# A helical minibinder for a homeodomain-like protein

A surface that mixes nonpolar groups with positive charges sets a binder two tasks: to cover the hydrocarbon and to leave the charges with water or a suitable partner. Arginine and lysine present both at once, since their charged tips sit on long carbon stems. The largely helical site considered here, on a homeodomain-like domain-containing protein from Halolactibacillus halophilus, is such a surface.

Target sequence: MINMNDCIDSVRLFTEKEDIMIINFKYINGKKPKEIAKLMNRDEAQISNRIDALVSSNEWAKSLHVMQLKTKARVRELRNKKIIERHESGMSRHEISKELGIAKQTVTNVVMRWRNEKNLSES

Starting binder, 66 residues: SSKLIINLIEDFVKKYPNKVEKYFKIKSSSKESKEEVDDKIFDLLLSMPKSARPIFVAFEDFLDEQ

This is the structural model for those sequences.
């Protein structure tokens, strides 16, 4: 349960300049909340909570977050395509894992999901 | 904030000239299949730090809009 006074106090603990620093550390420099807290001499939980708040309330943070989500989706899509192409060519899941340097469980999950989607679309 | 994204793209191009050059070589190849191009773009994307990857995708989108 979020206490409204705790929300208000959290916002007052960070200046606009500090918000910009947090956004840059998180999205431009790729730092984790623990690293950001250390660099800013702040509490890690307060940094994590502020990142979540900024993604909801700050248009620049939201834009960078969306860019990150799009990129993760693109990487996953390309990876999955490479896995399925090799599966369709007759490679075993173990061989695919070794060739692409991808965990065997990941290869299995991708192939199984693809089979399920293929079976549904063929009905 | 479009100006800020363009600044990030410009900084990316300055910081990773080898990645940019490789991207254009991949995209300019008329002899490769779409599959071969996609494989090369995937490898290029993974060759850069995780924090640079969203900016590379923004760079691609910027070029497509031109």
């Amino acid at each position: 349960m979020i206490n409204m006074n705790d929300c208000i106090d959290s916002v007052r603990l960070f200046t606009e300049k500090e918000d910009i620093m947090i956004i840059n550390f998180k999205y431009i420099n790729g730092k984790k909340p623990k690293e950001i807290a250390k660099l800013m001499n702040r509490d890690e939980a307060q940094i994590s909570n502020r990142i979540d708040a900024l993604v909801s309330s700050n248009e620049w943070a939201k834009s960078l977050h969306v860019m990150q989500l799009k990129t993760k989706a693109r990487v996953r899509e390309l990876r999955n395509k490479k896995i399925i192409e090799r599966h369709e060519s007759g490679m075993s899941r173990h061989e695919i894992s070794k060739e692409l340097g991808i965990a065997k469980q990941t290869v299995t999950n991708v192939v199984m999901r693809w089979r399920n989607e293929k079976n549904l679309s063929e009905s | 904030s479009s100006k800020l994204i363009i600044n990030l793209i410009e900084d990316f191009v300055k910081k990773y000239p080898n990645k940019v050059e490789k991207y254009f070589k991949i995209k300019s190849s008329s002899k490769e299949s779409k599959e071969e191009v996609d494989d090369k773009i995937f490898d290029l994307l993974l060759s850069m730090p995780k924090s640079a990857r969203p900016i590379f995708v923004a760079f691609e989108d910027f070029l497509d809009e031109q």

All structures and effects on binding described here are computational predictions, not measurements.

At the start, the binder's first helix lies against target Ile28 and Trp60. Its third helix meets the stretch from Val75 to Arg86, and its fourth runs along Met67 to Arg74. Each mutant is made from the best design so far and compared with it.

## Leucine 46 to methionine

Changing leucine 46 to methionine is expected to enhance affinity greatly. In the binder's third helix, Leu46 only grazes target Val75, whereas Met46 rests against it. The longer, unbranched side chain probably reaches a nonpolar surface that leucine cannot cover. The substitution is carried forward.

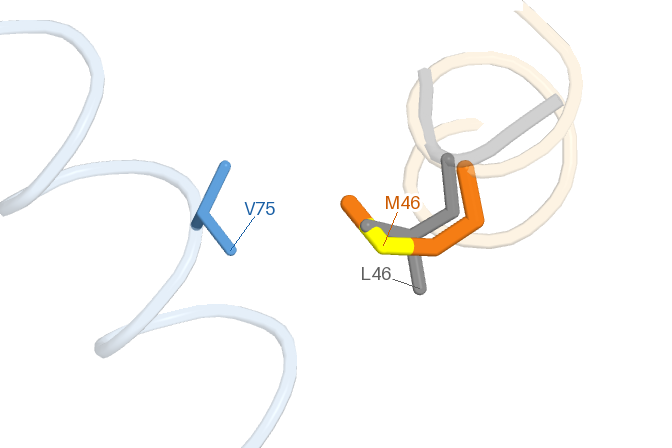
Leucine 46 to methionine beside target Val75, with the old side chain gray, the new one orange and target residues blue. These views use one predicted model apiece and draw its polar contacts as dashes; only those that persist from model to model count as bonds in the text.

## Isoleucine 41 to valine

The substitution of isoleucine 41 to valine is expected to reduce affinity. Either residue makes only glancing contact with target Arg74 and Leu78, and binder Leu45 gains a contact with Val75. These contacts do not explain the loss.

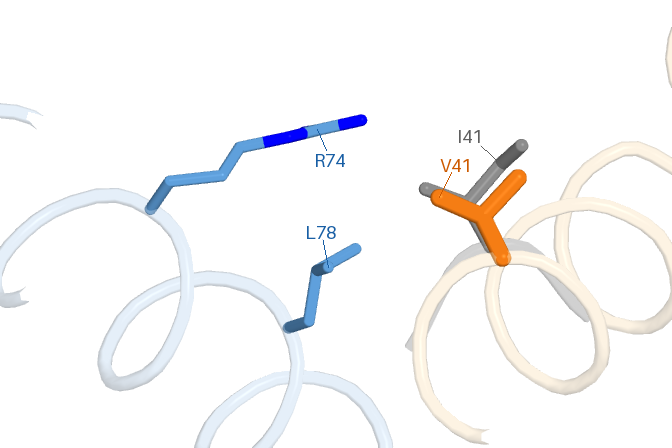
Isoleucine 41 to valine near target Arg74 and Leu78.

## Phenylalanine 42 to isoleucine

A large reduction in affinity is expected from changing phenylalanine 42 to isoleucine. The third-helix ring lies against target Leu78, Arg79 and Lys82, but the mutant cannot be placed reliably on the target. A short, branched side chain may be a poor replacement for a broad aromatic face.

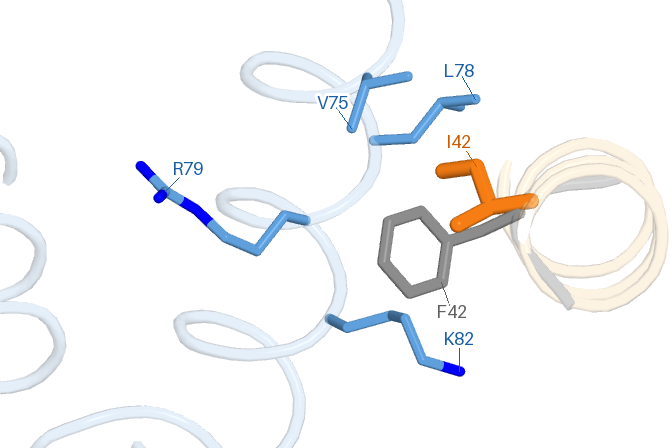
Phenylalanine 42 to isoleucine, overlaid on the earlier pose, with target Val75, Leu78, Arg79 and Lys82.

## Serine 51 to histidine

Changing serine 51 to histidine is expected to enhance affinity. This fourth-helix serine touches target Asn29, and the larger imidazole extends the contact to Gly30 in the adjoining loop. The added coverage plausibly outweighs a lost contact between binder Ile5 and target Met67. His51 joins Met46 in the best design so far.

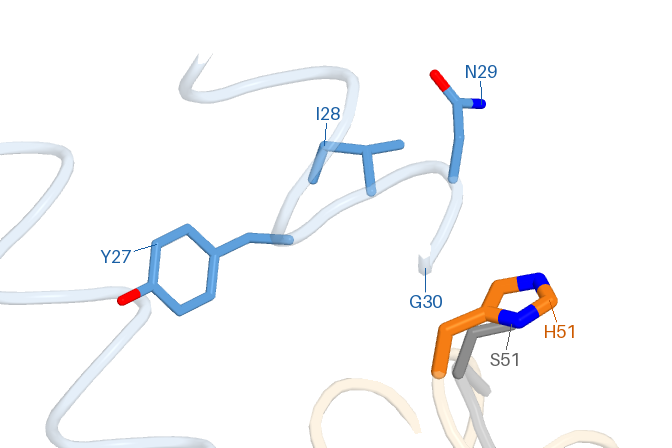
Serine 51 to histidine beside target Tyr27, Ile28, Asn29 and Gly30.

## Aspartate 38 to isoleucine

With aspartate 38 changed to isoleucine, affinity is expected to fall sharply. Binder Asp38 touches target Leu78 and forms a salt bridge with Lys81, while the mutant has no dependable bound arrangement. Isoleucine could suit the leucine but offers nothing to the lysine's charge, which suggests that the ion pair matters.

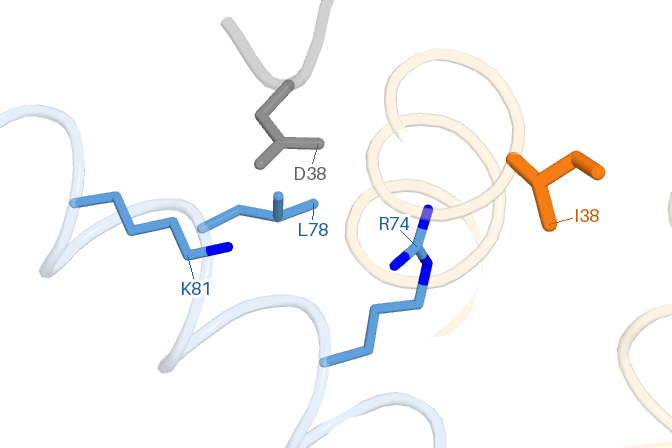
Aspartate 38 to isoleucine, overlaid on the earlier pose, with target Arg74, Leu78 and Lys81.

## Isoleucine 55 to glutamate

Changing isoleucine 55 to glutamate is expected to reduce affinity greatly. Binder Ile55 merely brushes target Met67, and Glu55 brushes Ile28 instead. The larger change is in the first helix: Ile5 and Leu8 leave target Trp60, Leu8 also leaves Ile28, and new contacts form with Ser63 and Leu64. A charge in these nonpolar surroundings may disturb the seating of that helix.

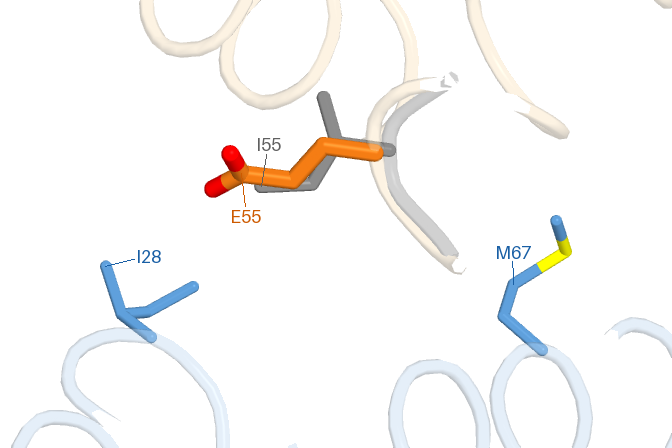
Isoleucine 55 to glutamate near target Ile28 and Met67.

## Glutamate 60 to arginine

Much weaker affinity is expected when glutamate 60 is changed to arginine. A salt bridge with target Arg74 gives way to two neighboring positive charges. Binder Val57 also loses Arg74, and binder Asp61 loses its salt bridge with Lys70. Repulsion probably loosens this end of the fourth helix.

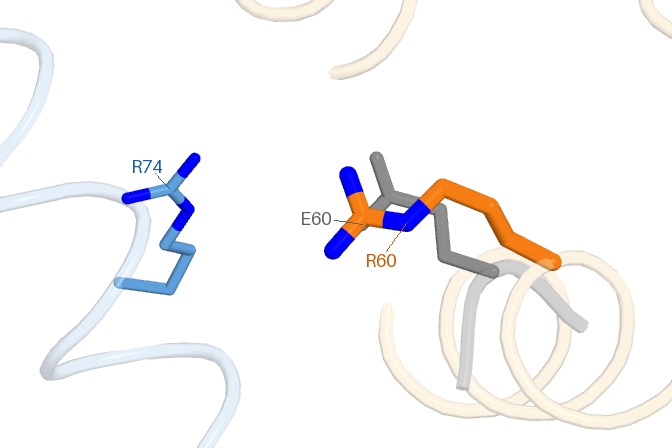
Glutamate 60 to arginine opposite target Arg74.

## Aspartate 39 to tryptophan

The change of aspartate 39 to tryptophan is expected to reduce affinity. Binder Asp39 pairs with target Lys82 and Arg86 but also sits near the negative Glu85. Tryptophan lies against Lys81, Lys82 and Glu85 without those salt bridges, and binder Val57 loses contact with Arg74. A bulky ring seems ill suited to this charged patch.

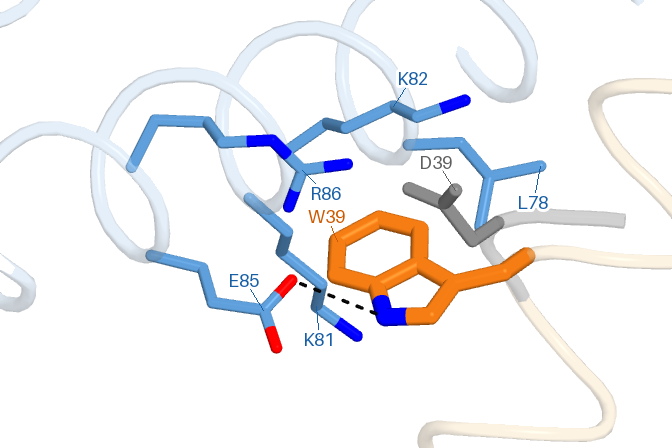
Aspartate 39 to tryptophan among target Lys81, Lys82, Glu85 and Arg86.

## Aspartate 39 to serine and phenylalanine 42 to tyrosine

Together, aspartate 39 to serine and phenylalanine 42 to tyrosine are expected to enhance affinity. Ser39 trades the salt bridges for a hydrogen bond to target Lys82 and removes the like charge near Glu85. Tyr42 keeps the ring's contacts with Leu78, Arg79 and Lys82, and binder Ile5 regains Met67. This mutant alone cannot apportion the gain, and both substitutions are carried forward.

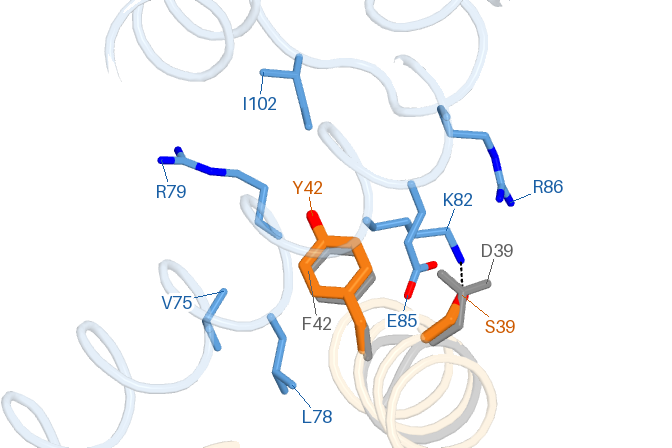
Aspartate 39 to serine and phenylalanine 42 to tyrosine, with target Leu78, Arg79, Lys82, Glu85 and Arg86.

## Serine 1 to aspartate

Changing serine 1 to aspartate is expected to leave affinity about the same. Where serine skims target Trp60, aspartate sits against it and hydrogen-bonds to Ser63. Such contacts may be worth little at a mobile chain end, and Ser1 stays.

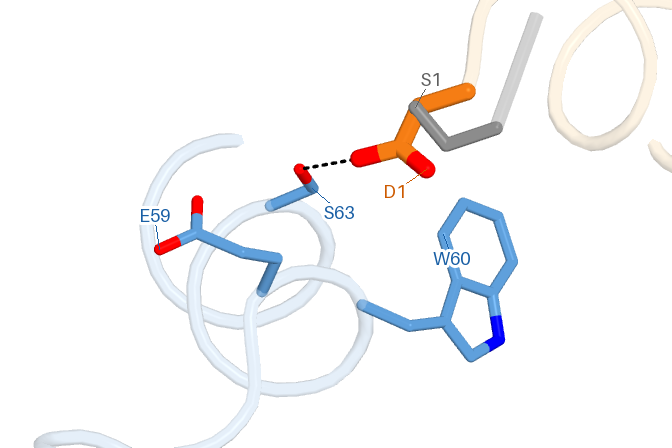
Serine 1 to aspartate near target Glu59, Trp60 and Ser63.

## Alanine 58 to phenylalanine

Affinity is expected to decline on changing alanine 58 to phenylalanine. The fourth-helix alanine scarcely reaches target Met67. The ring makes full contact, but binder Ile5 loses its own, so phenylalanine may simply displace an existing partner.

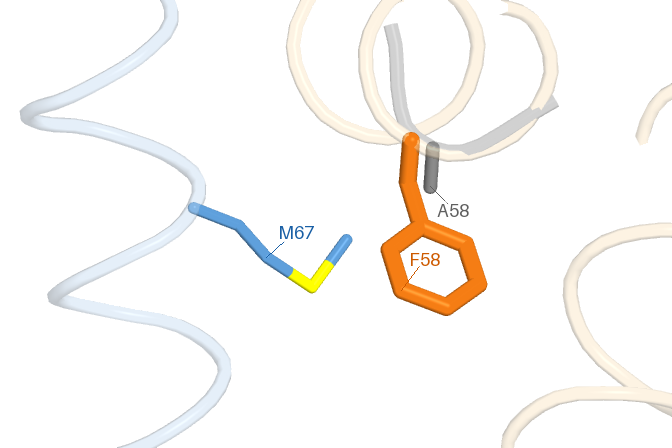
Alanine 58 to phenylalanine beside target Met67.

## Leucine 8 to valine and aspartate 43 to glutamate

The pair leucine 8 to valine and aspartate 43 to glutamate is expected to reduce affinity. Val8 still meets target Ile28 and Trp60, and Glu43 preserves the salt bridge with Lys82. With the partners unchanged, the contacts neither explain the loss nor assign it to one substitution.

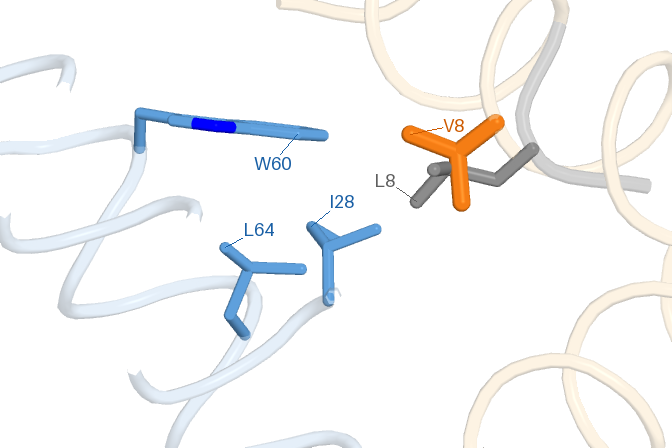
Leucine 8 to valine with target Ile28, Trp60 and Leu64.

## Tyrosine 42 to methionine

Changing tyrosine 42 to methionine is expected to reduce affinity greatly. Methionine keeps target Leu78 and Lys82 but exchanges Arg79 for Val75. Binder Ser39 loses its hydrogen bond, and Ile5 loses Met67. As with isoleucine, nonpolar character without a ring appears insufficient here.

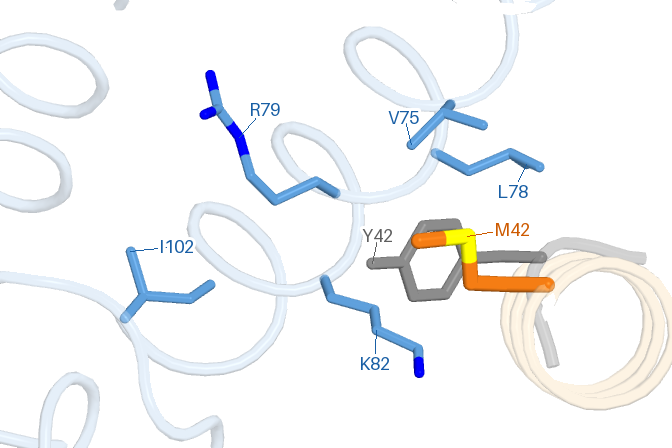
Tyrosine 42 to methionine with target Val75, Leu78, Arg79 and Lys82.

## Tyrosine 42 to phenylalanine

Little change in affinity is expected from reverting tyrosine 42 to phenylalanine. Both rings contact target Leu78, Arg79 and Lys82, so the hydroxyl seems dispensable. The earlier joint gain therefore probably comes mainly from Ser39. The best design so far retains Tyr42.

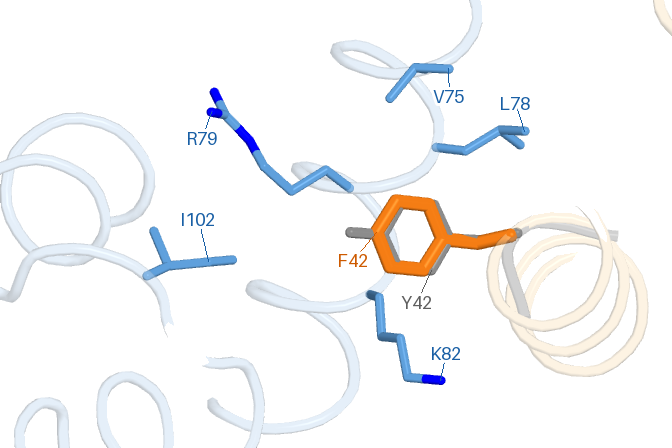
Tyrosine 42 to phenylalanine with target Val75, Leu78, Arg79 and Lys82.

## Tyrosine 42 to leucine and valine 57 to tyrosine

Combining tyrosine 42 to leucine with valine 57 to tyrosine is expected to reduce affinity greatly. Leu42 keeps the ring's partners and adds target Val75, which binder Met46 loses. Tyr57 keeps Arg74 but exchanges Thr71 for Lys70, and binder Ile5 leaves Met67. The result fits a preference for a ring at position 42, though either substitution could be responsible.

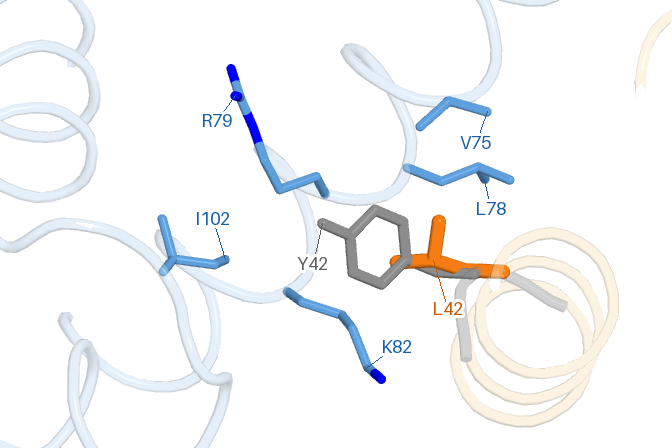
Tyrosine 42 to leucine with target Val75, Leu78, Arg79 and Lys82.

## Glutamate 35 to serine

Changing glutamate 35 to serine is expected to have no clear effect on affinity. By now binder Glu35 has no lasting contact with the target, and serine only grazes Glu85. The position appears peripheral, and glutamate remains.

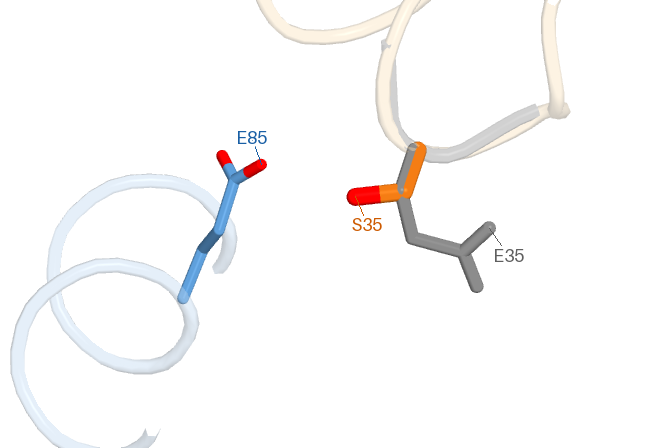
Glutamate 35 to serine near target Glu85.

## Alanine 58 to glutamate and glutamate 60 to glutamine

With alanine 58 to glutamate and glutamate 60 to glutamine, expected affinity is essentially unchanged. Glu58 contacts target Met67 and forms a salt bridge with Lys70, while Gln60 gives up the bridge to Arg74. Binder Val57 shifts from Arg74 to Lys70, and Met46 loses Val75. One ion pair may compensate for the other. Neither substitution is kept.

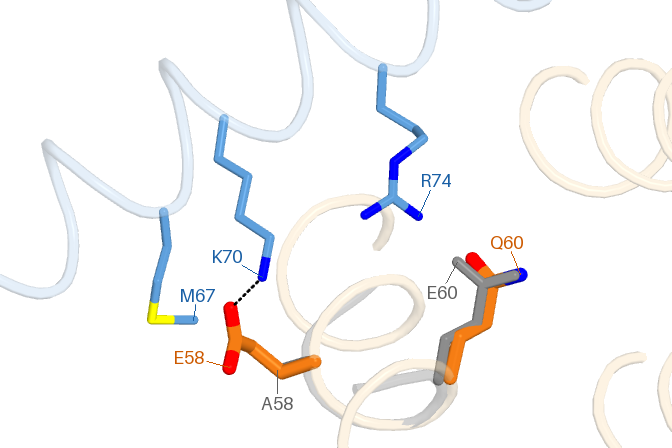
Alanine 58 to glutamate and glutamate 60 to glutamine, with target Met67, Lys70 and Arg74.

## Isoleucine 5 to arginine and arginine 53 to glutamate

A steep drop in affinity is expected from isoleucine 5 to arginine together with arginine 53 to glutamate. Arg5 retains target Trp60 but loses Met67, and position 53 only skims Thr71 with either charge. Placing a charge in the first helix's nonpolar face may be costly, but the two effects cannot be separated.

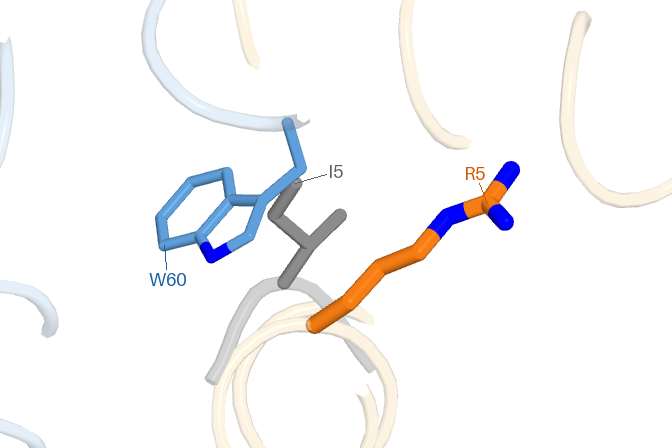
Isoleucine 5 to arginine beside target Trp60, with the old binder overlaid on the new pose.

## What the target wants from a binder

The best design overall carries Ser39, Tyr42, Met46 and His51. Its interface is predicted with confidence, and its affinity is expected to be far greater than that of the starting binder.

Final sequence: SSKLIINLIEDFVKKYPNKVEKYFKIKSSSKESKEEVDSKIYDLLMSMPKHARPIFVAFEDFLDEQ

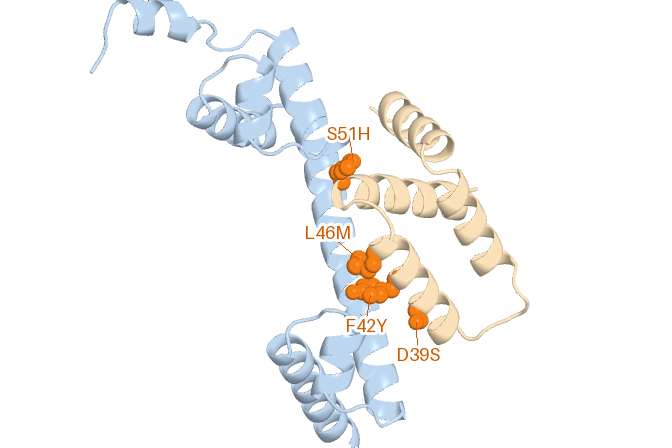
The final complex, with the target pale blue, the binder pale orange and the side chains that differ from the start as orange spheres.

On the binder's third helix, the predictions favor phenylalanine or tyrosine at position 42 against target Leu78, Arg79 and Lys82, and methionine at 46 to reach Val75. They favor aspartate at 38 for Lys81 and a small, neutral hydrogen-bonding residue at 39, where the target presents both charges. On the fourth helix, they favor histidine at 51 against Asn29 and Gly30, and an acid facing Arg74 or perhaps Lys70. The favored design also keeps nonpolar Leu4, Ile5 and Leu8 around target Trp60, with Pro54 and Val57 against Thr71.

The predictions disfavor aliphatic replacements for the ring at 42, isoleucine at 38, a positive charge at 60, glutamate at 55, bulky rings at 39 or 58, and shortening Ile41. Added contacts alone are an unreliable guide, since they may count for little at the edge of the site or come at a neighbor's expense.